# Editing a minibinder against a Campylobacterales NADH dehydrogenase subunit

We began with a minibinder of 70 residues and three helices. It laid its second and third helices across the target, a respiratory-chain NADH dehydrogenase subunit from Campylobacterales, or possibly one domain of it.

The target sequence: MKIEEIIQPLQASLQYAYELKEDSDSYGNKLLWLKLDDKRDVINVARVVANLGGRCVTATAYKTDDGHVIIYHLDVDGIIINMEAHTTDSIIDSITPLLPSADWAEREFREMYGIEPIGHPHNERLFLDESIMKGVLNRYIPLSKMMLGVSESDILWERVEKENKA

The starting design: GEEEIYRLLRRFAYEVKNRPRSELIRIYREYKIELHRLIRENPGLSNAFIIPALEFLLFTFLYYYYIKKR

Predicted structure:
Amino acid sequence: MKIEEIIQPLQASLQYAYELKEDSDSYGNKLLWLKLDDKRDVINVARVVANLGGRCVTATAYKTDDGHVIIYHLDVDGIIINMEAHTTDSIIDSITPLLPSADWAEREFREMYGIEPIGHPHNERLFLDESIMKGVLNRYIPLSKMMLGVSESDILWERVEKENKA
Amino acid sequence: GEEEIYRLLRRFAYEVKNRPRSELIRIYREYKIELHRLIRENPGLSNAFIIPALEFLLFTFLYYYYIKKR
């Protein structure tokens, strides 16, 4: 499938403003970066992806100072679509009814961040014990700390090693 | 238990560092699933271990996918 056969229906489906960028990795594999101005467009994109026979591979979420970022990592014929949405009220319309492959990813960010996927067919915890509160990763992480990921990782493992010896 | 999770996270870091950006999504998914399984199978793990492990996976993915390889 040519990338234009994906881009055209995506652009036609969007109701709100967006930024769309084509990219490639060092092996020539193609990626799309789609940043939505309004999270309600996730449903419109999911419908296009489903109609093209695509799937949701996973999602990434993290806390910002005024809400959360959610990035759905979608795949159509080997082309990755990174669909970025923002929420300020900890809710997002579930894409799982249109793309069942998103099931696990949406339950994950519900459990980790307390982001509710409205209309998701499953409500049970995925992996954390029920005694652990939802939103355990709900802390603000500045981009500057993310850029030091390797250093932060070493610090985190020092902490883990201390706890193992206690 | 904890040793298995430590080995998983080290392997993850090695893979995300060395693989093309387009493969990182599949790798991230696979390692998230395995980490969740290990946490669930080891109910005696403390939050002081679980939280840094989850953060390590997230931070390492974000750094390579969004910053280093962008």
């Amino acid at each position: 499938m040519k990338i234009e056969e994906i881009i055209q229906p995506l652009q036609a489906s969007l109701q709100y403003a967006y930024e769309l960028k084509e990219d490639s990795d060092s092996y020539g594999n193609k990626l799309l970066w789609l940043k939505l101005d309004d999270k309600r467009d996730v449903i419109n994109v999911a419908r296009v992806v489903a109609n093209l026979g695509g799937r949701c591979v996973t999602a990434t979420a993290y806390k910002t100072d005024d809400g959360h970022v959610i990035i759905y990592h979608l795949d159509v014929d080997g082309i990755i679509i990174n669909m970025e949405a923002h929420t300020t009220d900890s809710i997002i319309d579930s894409i799982t009814p249109l793309l069942p492959s998103a099931d696990w990813a949406e339950r994950e960010f519900r459990e980790m961040y307390g982001i509710e996927p409205i209309g998701h067919p499953h409500n049970e915890r995925l992996f954390l014990d029920e005694s652990i509160m939802k939103g355990v990763l709900n802390r603000y992480i500045p981009l500057s700390k993310m850029m030091l990921g390797v250093s932060e990782s070493d610090i985190l493992w020092e902490r883990v090693e201390k706890e193992n010896k206690a | 238990g904890e040793e298995e999770i430590y080995r998983l996270l080290r392997r993850f870091a090695y893979e995300v560092k060395n693989r093309p950006r387009s493969e990182l999504i599949r790798i991230y998914r696979e390692y998230k699933i395995e980490l969740h399984r290990l946490i669930r199978e080891n109910p005696g793990l403390s939050n002081a271990f679980i939280i840094p492990a989850l953060e390590f996976l997230l931070f390492t993915f974000l750094y390579y996918y969004y910053i280093k390889k962008r």

Along helix 2, the binder's I25 rested on target V57 and H73, while its K32 and H36 met target W104 and E108. Helix 3 spread aromatic and aliphatic side chains over target W33, Y62, M146 and W157.

All structures here were modeled, so every effect on binding is a prediction, not a measurement. A script chose the edits, making each variant from the best design so far, which we'll call the parent sequence.

## 1. R40Y and R70K

In helix 2, the binder's R40 hydrogen-bonded to the backbone of target L126, while its terminal R70 grazed target W33. Substituting tyrosine and lysine was computed to be about neutral, and the parent sequence stayed. The binder adopted a different pose, with Y40 against target R55 and K70 lacking a steady partner. New packing may have offset the lost hydrogen bond.

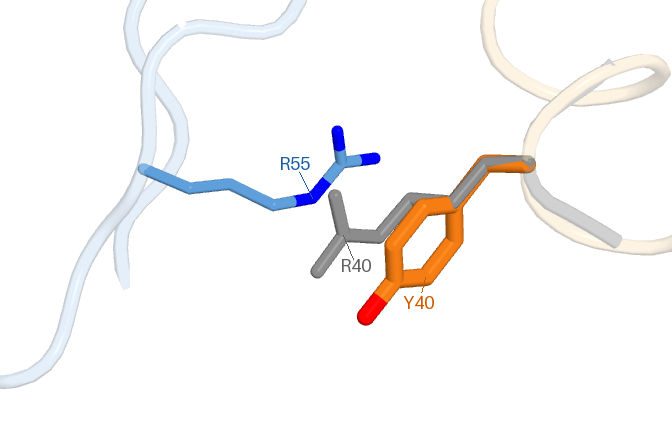
R40Y beside target R55, with the old binder laid onto the new pose, the old side chain gray, the new one orange and the target blue. Here and below, any dashes link polar atoms that lie close in one sampled model; the description keeps to bonds found in a majority of the models.

## 2. Y6F and R40Y

Here R40Y, replacing the arginine bonded to target L126, came with an edit to binder Y6, which brushed target E161 from helix 1. Predicted affinity hardly moved, and neither edit was kept. In a changed pose, F6 lay on target W157 and Y40 again found target R55, apparently an even trade of contacts.

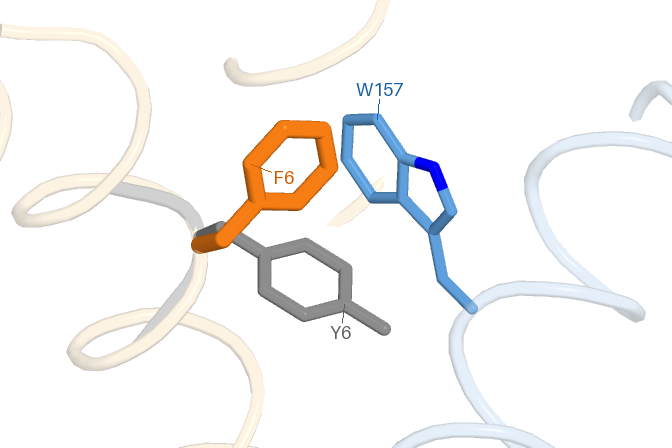
Y6F beside target W157, with the old binder laid onto the new pose.

## 3. I25E and L62F

Binder I25 sat against target V57 and H73, and binder L62, in helix 3, against target T60, Y62 and M146. With glutamate and phenylalanine there, the variant greatly underperformed in silico and was dropped. No reliable pose emerged. Burying a charge beside valine is costly, and a rigid ring may not fit leucine's space, so either edit could have been responsible.

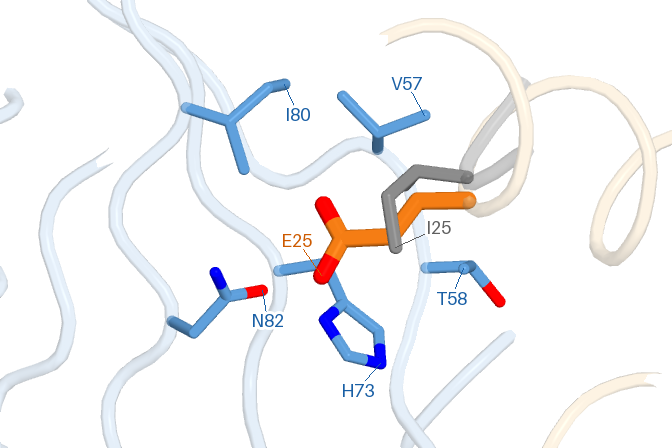
I25E laid onto the earlier pose, among target V57, T58, H73, I80 and N82.

## 4. N47P and F56Y

Both edits fell in helix 3, where N47 skimmed target I132 and F56 rested on target S153 and W157. The pair was expected to enhance affinity and entered the parent sequence. P47 had no lasting contact, but Y56 reached target V150, W157 and V160, and binder I51 picked up target V136. Proline may have steadied the start of the helix, or tyrosine may have covered the nonpolar patch better.

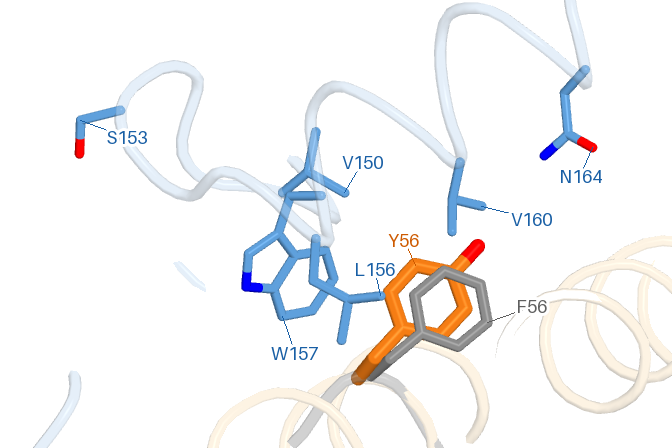
F56Y with target V150, S153, W157 and V160.

## 5. R29W, E55R and Y66R

Binder R29 lay on target V57 and T58 and bonded to the V57 backbone, despite the like charge of target R55 nearby. In helix 3, E55 formed a salt bridge with target R139, and Y66 covered target W33 and I71. The three edits were computed to be highly unfavorable and were discarded. The binder could not be placed with confidence. Repulsion from target R139 is one plausible cause, alongside losing the backbone bond and the tyrosine's packing.

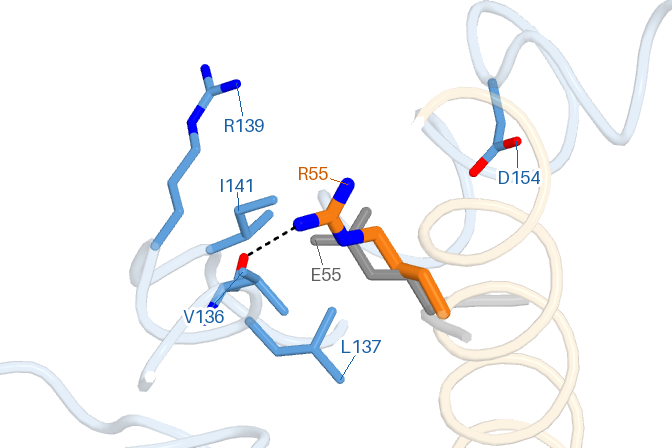
E55R with target V136, L137, R139, I141 and D154.

## 6. K32Q

Binder K32 hydrogen-bonded to target T58 and the A59 backbone, leaned on target W104 and formed a salt bridge with target E108. Glutamine in its place was expected to reduce affinity, so lysine remained. Q32 still touched W104 and hydrogen-bonded to T58 and E108 on the target, but the salt bridge and backbone bond were gone. Fresh packing elsewhere did not compensate. Because this edit came alone, we can infer that lysine's charge or reach mattered.

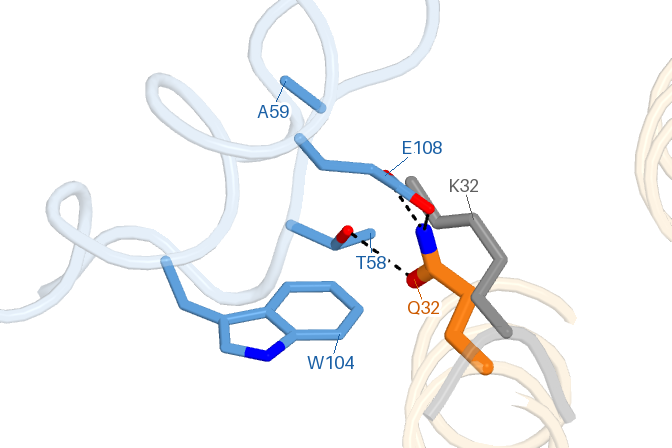
K32Q with target T58, A59, W104 and E108.

## 7. H36R and L58F

Binder H36 nestled among target W104, E108, M112 and F127, hydrogen-bonding to the glutamate. In helix 3, L58 only skirted target T60, A61, Y62 and Y113. The arginine and phenylalanine variant underperformed by a wide margin in silico and was set aside. It gave no dependable pose. Arginine might seem a natural partner for target E108, but either enlarged side chain could have crowded the interface.

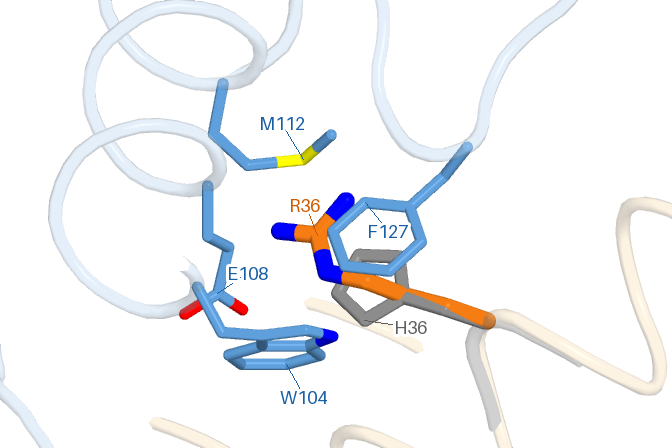
H36R laid onto the earlier pose, among target W104, E108, M112 and F127.

## 8. I25P and I33R

These edits replaced two isoleucines in helix 2: I25, on target V57 and H73, and I33, on target W104. They were expected to reduce affinity sharply and were not retained. The binder's placement became uncertain. Proline can disrupt a helix, and arginine put charge where a nonpolar contact had been, so both were reasonable suspects.

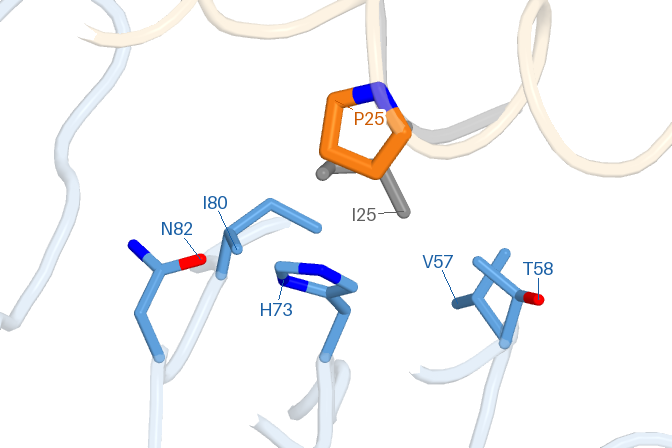
I25P laid onto the earlier pose, near target V57, T58 and H73.

## 9. H36D and P52M

Aspartate replaced binder H36 amid target W104, E108, M112 and F127, and methionine replaced P52, which met target L156 from helix 3. The computed effect was strongly unfavorable, leaving the parent sequence unchanged. No convincing complex formed. Aspartate could have repelled target E108, though the methionine's share of the loss remained unknown.

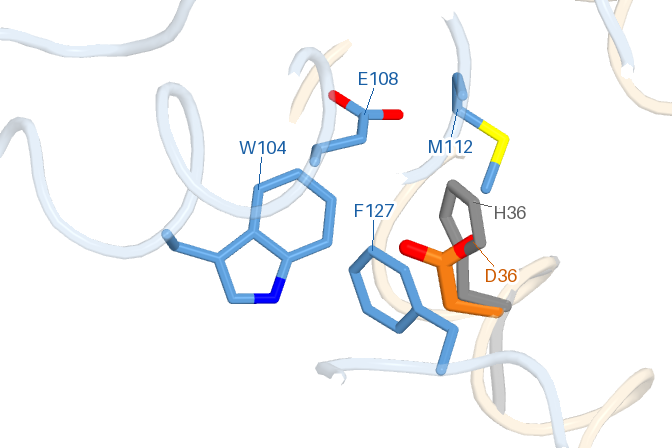
H36D laid onto the earlier pose, among target W104, E108, M112 and F127.

## 10. A53F

Binder A53, in helix 3, made only glancing contact with target L156. With phenylalanine there, the design severely underperformed in silico, so alanine stayed. The binder took a different pose in which the ring had no steady target contact. This position probably lacked room for so large a side chain in the earlier arrangement.

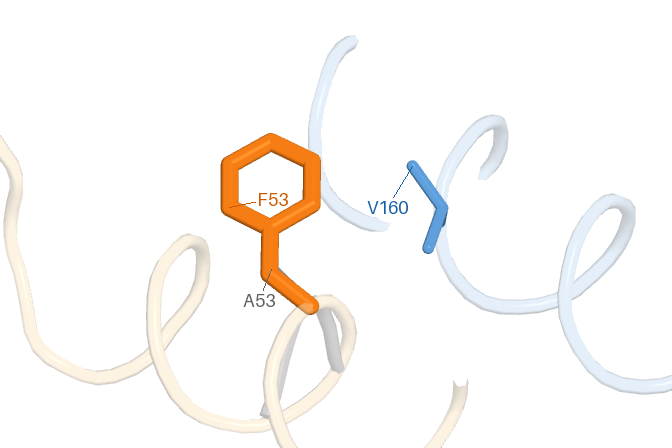
A53F near target V160, with the old binder laid onto the new pose.

## 11. E3K and Y56F

One edit reversed the charge of E3, in helix 1, which paired with target R159. The other restored phenylalanine where binder Y56 touched target V150, W157 and V160. The variant performed about like the parent sequence in silico and was not adopted. K3 had no stable partner, and F56 kept only target W157. Neither that salt bridge nor the tyrosine hydroxyl seemed essential, although the edits could have masked each other.

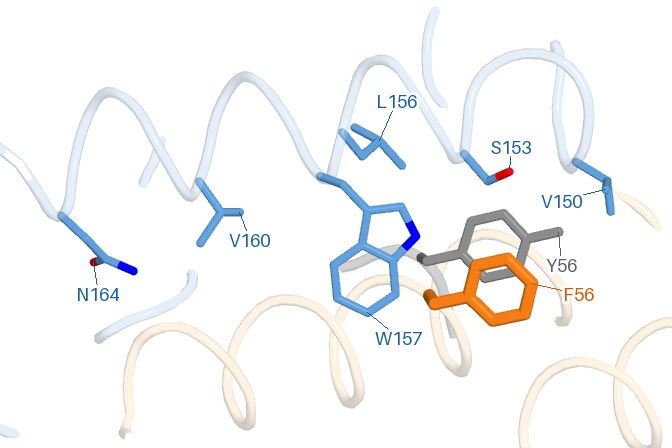
Y56F with target V150, S153, W157 and V160.

## 12. K32Y and F59M

Binder K32 held its network with target T58, A59, W104 and E108, while F59, in helix 3, lay against target I141, M146 and W157. Tyrosine and methionine were computed to be unfavorable and were left behind. In a different pose, Y32 touched target E108, M112 and Y113 without lysine's polar bonds, and M59 met target Y140. As with K32Q, losing the charge may have hurt, but here a helix 3 ring went too.

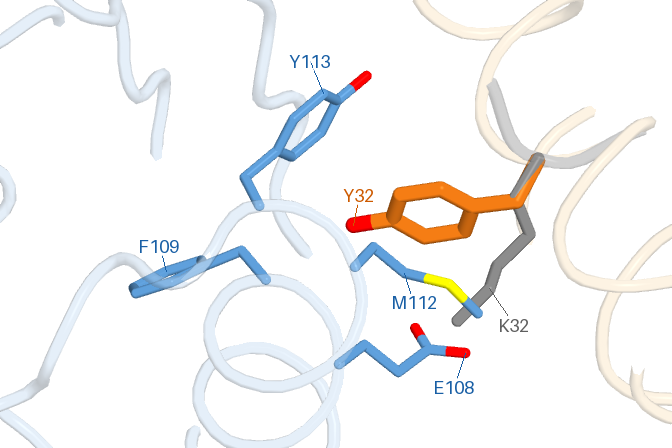
K32Y with target E108, F109, M112 and Y113, the old binder laid onto the new pose.

## 13. I33L and P52A

Binder I33 rested on target W104, and binder P52 on target L156. The leucine and alanine variant outperformed the parent sequence in silico and replaced it. L33 kept the tryptophan contact, while A52 had no persistent partner. Binder H36 moved its hydrogen bond from target E108 to the target's L126 backbone. Both new residues suit helices better than those they replaced, so the gain may have come from the binder's own structure.

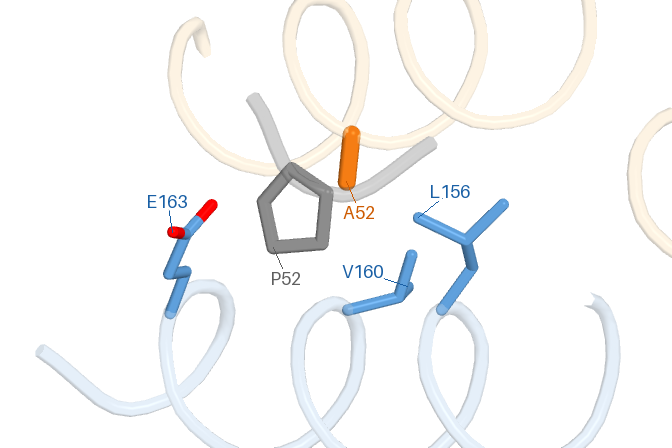
P52A with target L156, V160 and E163.

## 14. E55Q

Binder E55 now touched target L137 and formed salt bridges with target R139 and R159. Glutamine, similar in shape but uncharged, was computed to be favorable and was carried forward. The pose shifted, and Q55 settled against target Y140, I141 and M146, hydrogen-bonding to the I141 backbone. An amide can donate a hydrogen bond and is easier to bury than a carboxylate, which probably outweighed the salt bridges.

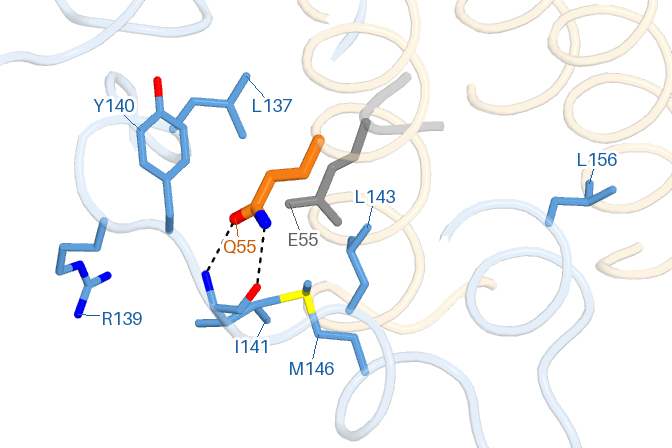
E55Q with target L137, R139, Y140, I141 and M146.

## 15. Y6H, R21I and A48V

Each helix received an edit. Binder Y6 lay on target M147, binder R21 paired with target D23 and touched target W33, and binder A48 grazed target I141. Together the edits were expected to enhance affinity, and all joined the parent sequence. With another shift in pose, H6 met target L148, I21 covered target D25, L31 and W33, and V48 reached target M146. Better nonpolar packing was a likely reason, though no single edit could take the credit.

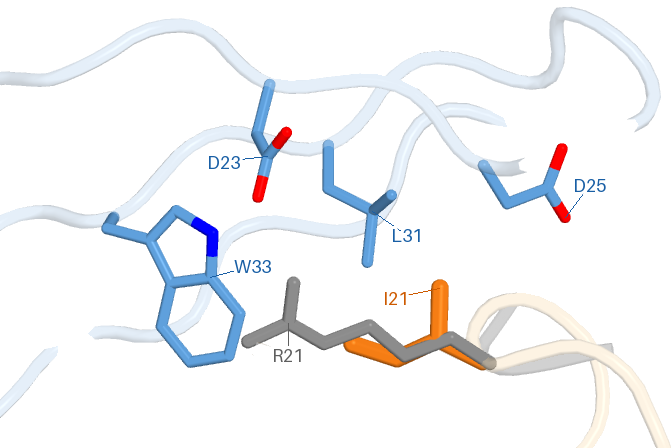
R21I with target D23, D25, L31 and W33.

## 16. K32Q, H36D and P47A

Binder K32 still bridged to target E108, binder H36 touched target W104, L126 and F127, and binder P47 sat on target I132. Editing all three was expected to reduce affinity greatly, and the variant was rejected. No trustworthy pose was found. Removing a positive charge and adding a negative one near target E108 may have turned attraction into repulsion, and losing the proline may also have counted.

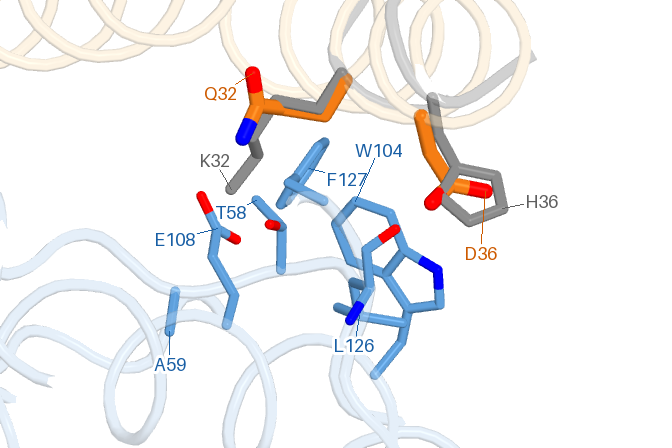
H36D and K32Q laid onto the earlier pose, with target T58, A59, W104, E108, L126 and F127.

## 17. R10M and R70W

R10, in helix 1, had no regular target contact, while binder R70 now leaned on target W33. Making both nonpolar was computed to be very unfavorable, so the arginines stayed. Neither new residue engaged the target steadily. Binder I21 lost target W33, and binder Y56 lost target V150, but these modest changes did not explain so large a drop.

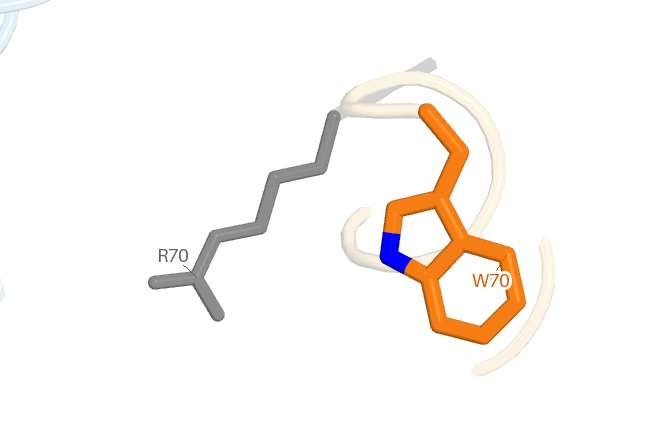
R70W, with the old binder laid onto the new pose and no target residue near enough to draw.

## 18. A53F, T60V and F61Y

In the binder's helix 3, A53 had no steady partner, T60 brushed target L156, and F61 rested on the target's T60 and H73. The edited design underperformed heavily in silico and was not kept. Its pose could not be assigned reliably. A53F had been costly alone and may have sufficed here, so we learned little about the other two edits.

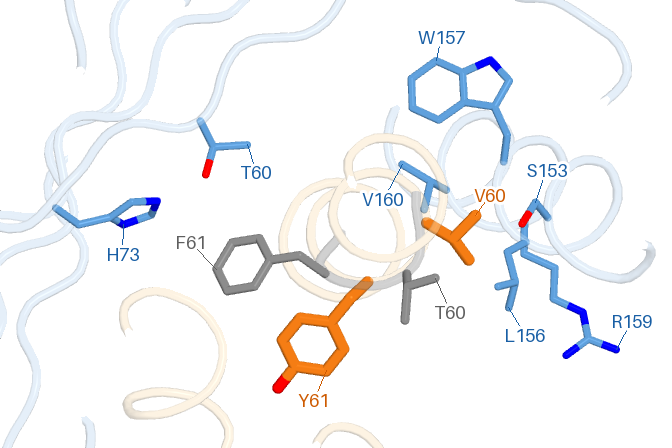
F61Y and T60V laid onto the earlier pose, with target T60, H73, L156 and W157.

## The best design and what the predictions favor

Variant 15 was the best overall and far outperformed the start in silico. It carried Y6H, R21I, I33L, N47P, A48V, P52A, E55Q and F56Y, and its interface was predicted with confidence.

The final sequence: GEEEIHRLLRRFAYEVKNRPISELIRIYREYKLELHRLIRENPGLSPVFIIAALQYLLFTFLYYYYIKKR

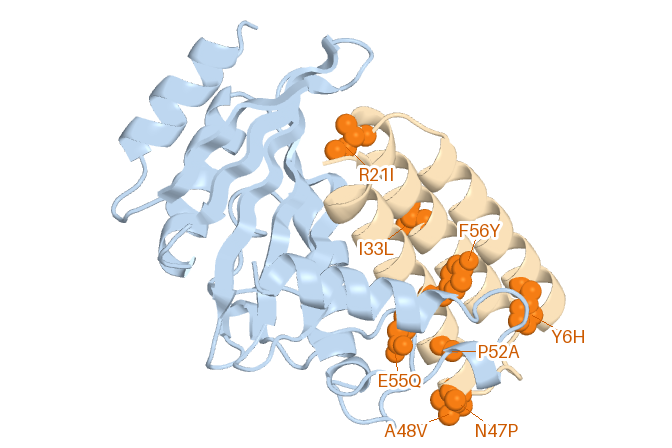
The whole final complex, with the target pale blue, the binder pale orange and side chains that differ from the start as orange spheres.

So what does this target want? On binder helix 2, the predictions favor lysine at 32, facing target T58, A59 and E108. They also favor aliphatic side chains at 21, 25 and 33, against target W33, V57 and W104 respectively, and histidine at 36, beside target W104 and F127, though that evidence came from combined edits.

On helix 3, they favor a small residue at 53 and a neutral amide at 55 that can reach the backbone of target I141. Proline at 47, valine at 48 and alanine at 52 belonged to favorable combinations. Large side chains carried much of the remaining modeled interface: binder Y56 lay on target L143 and V150, binder F59 and L62 on target W157, binder F61 on target H73, and binder Y65 and Y66 on target W33.

The predictions argue most directly against bulk at binder position 53 and against removing the lysine at 32. More tentatively, they discourage acids at 25 or 36, proline at 25, arginine at 33, 36 or 55, and making both 10 and 70 nonpolar. Salt bridges deserve individual judgment: the one from binder K32 appeared valuable, while those from positions 21 and 55 were given up as predicted affinity rose.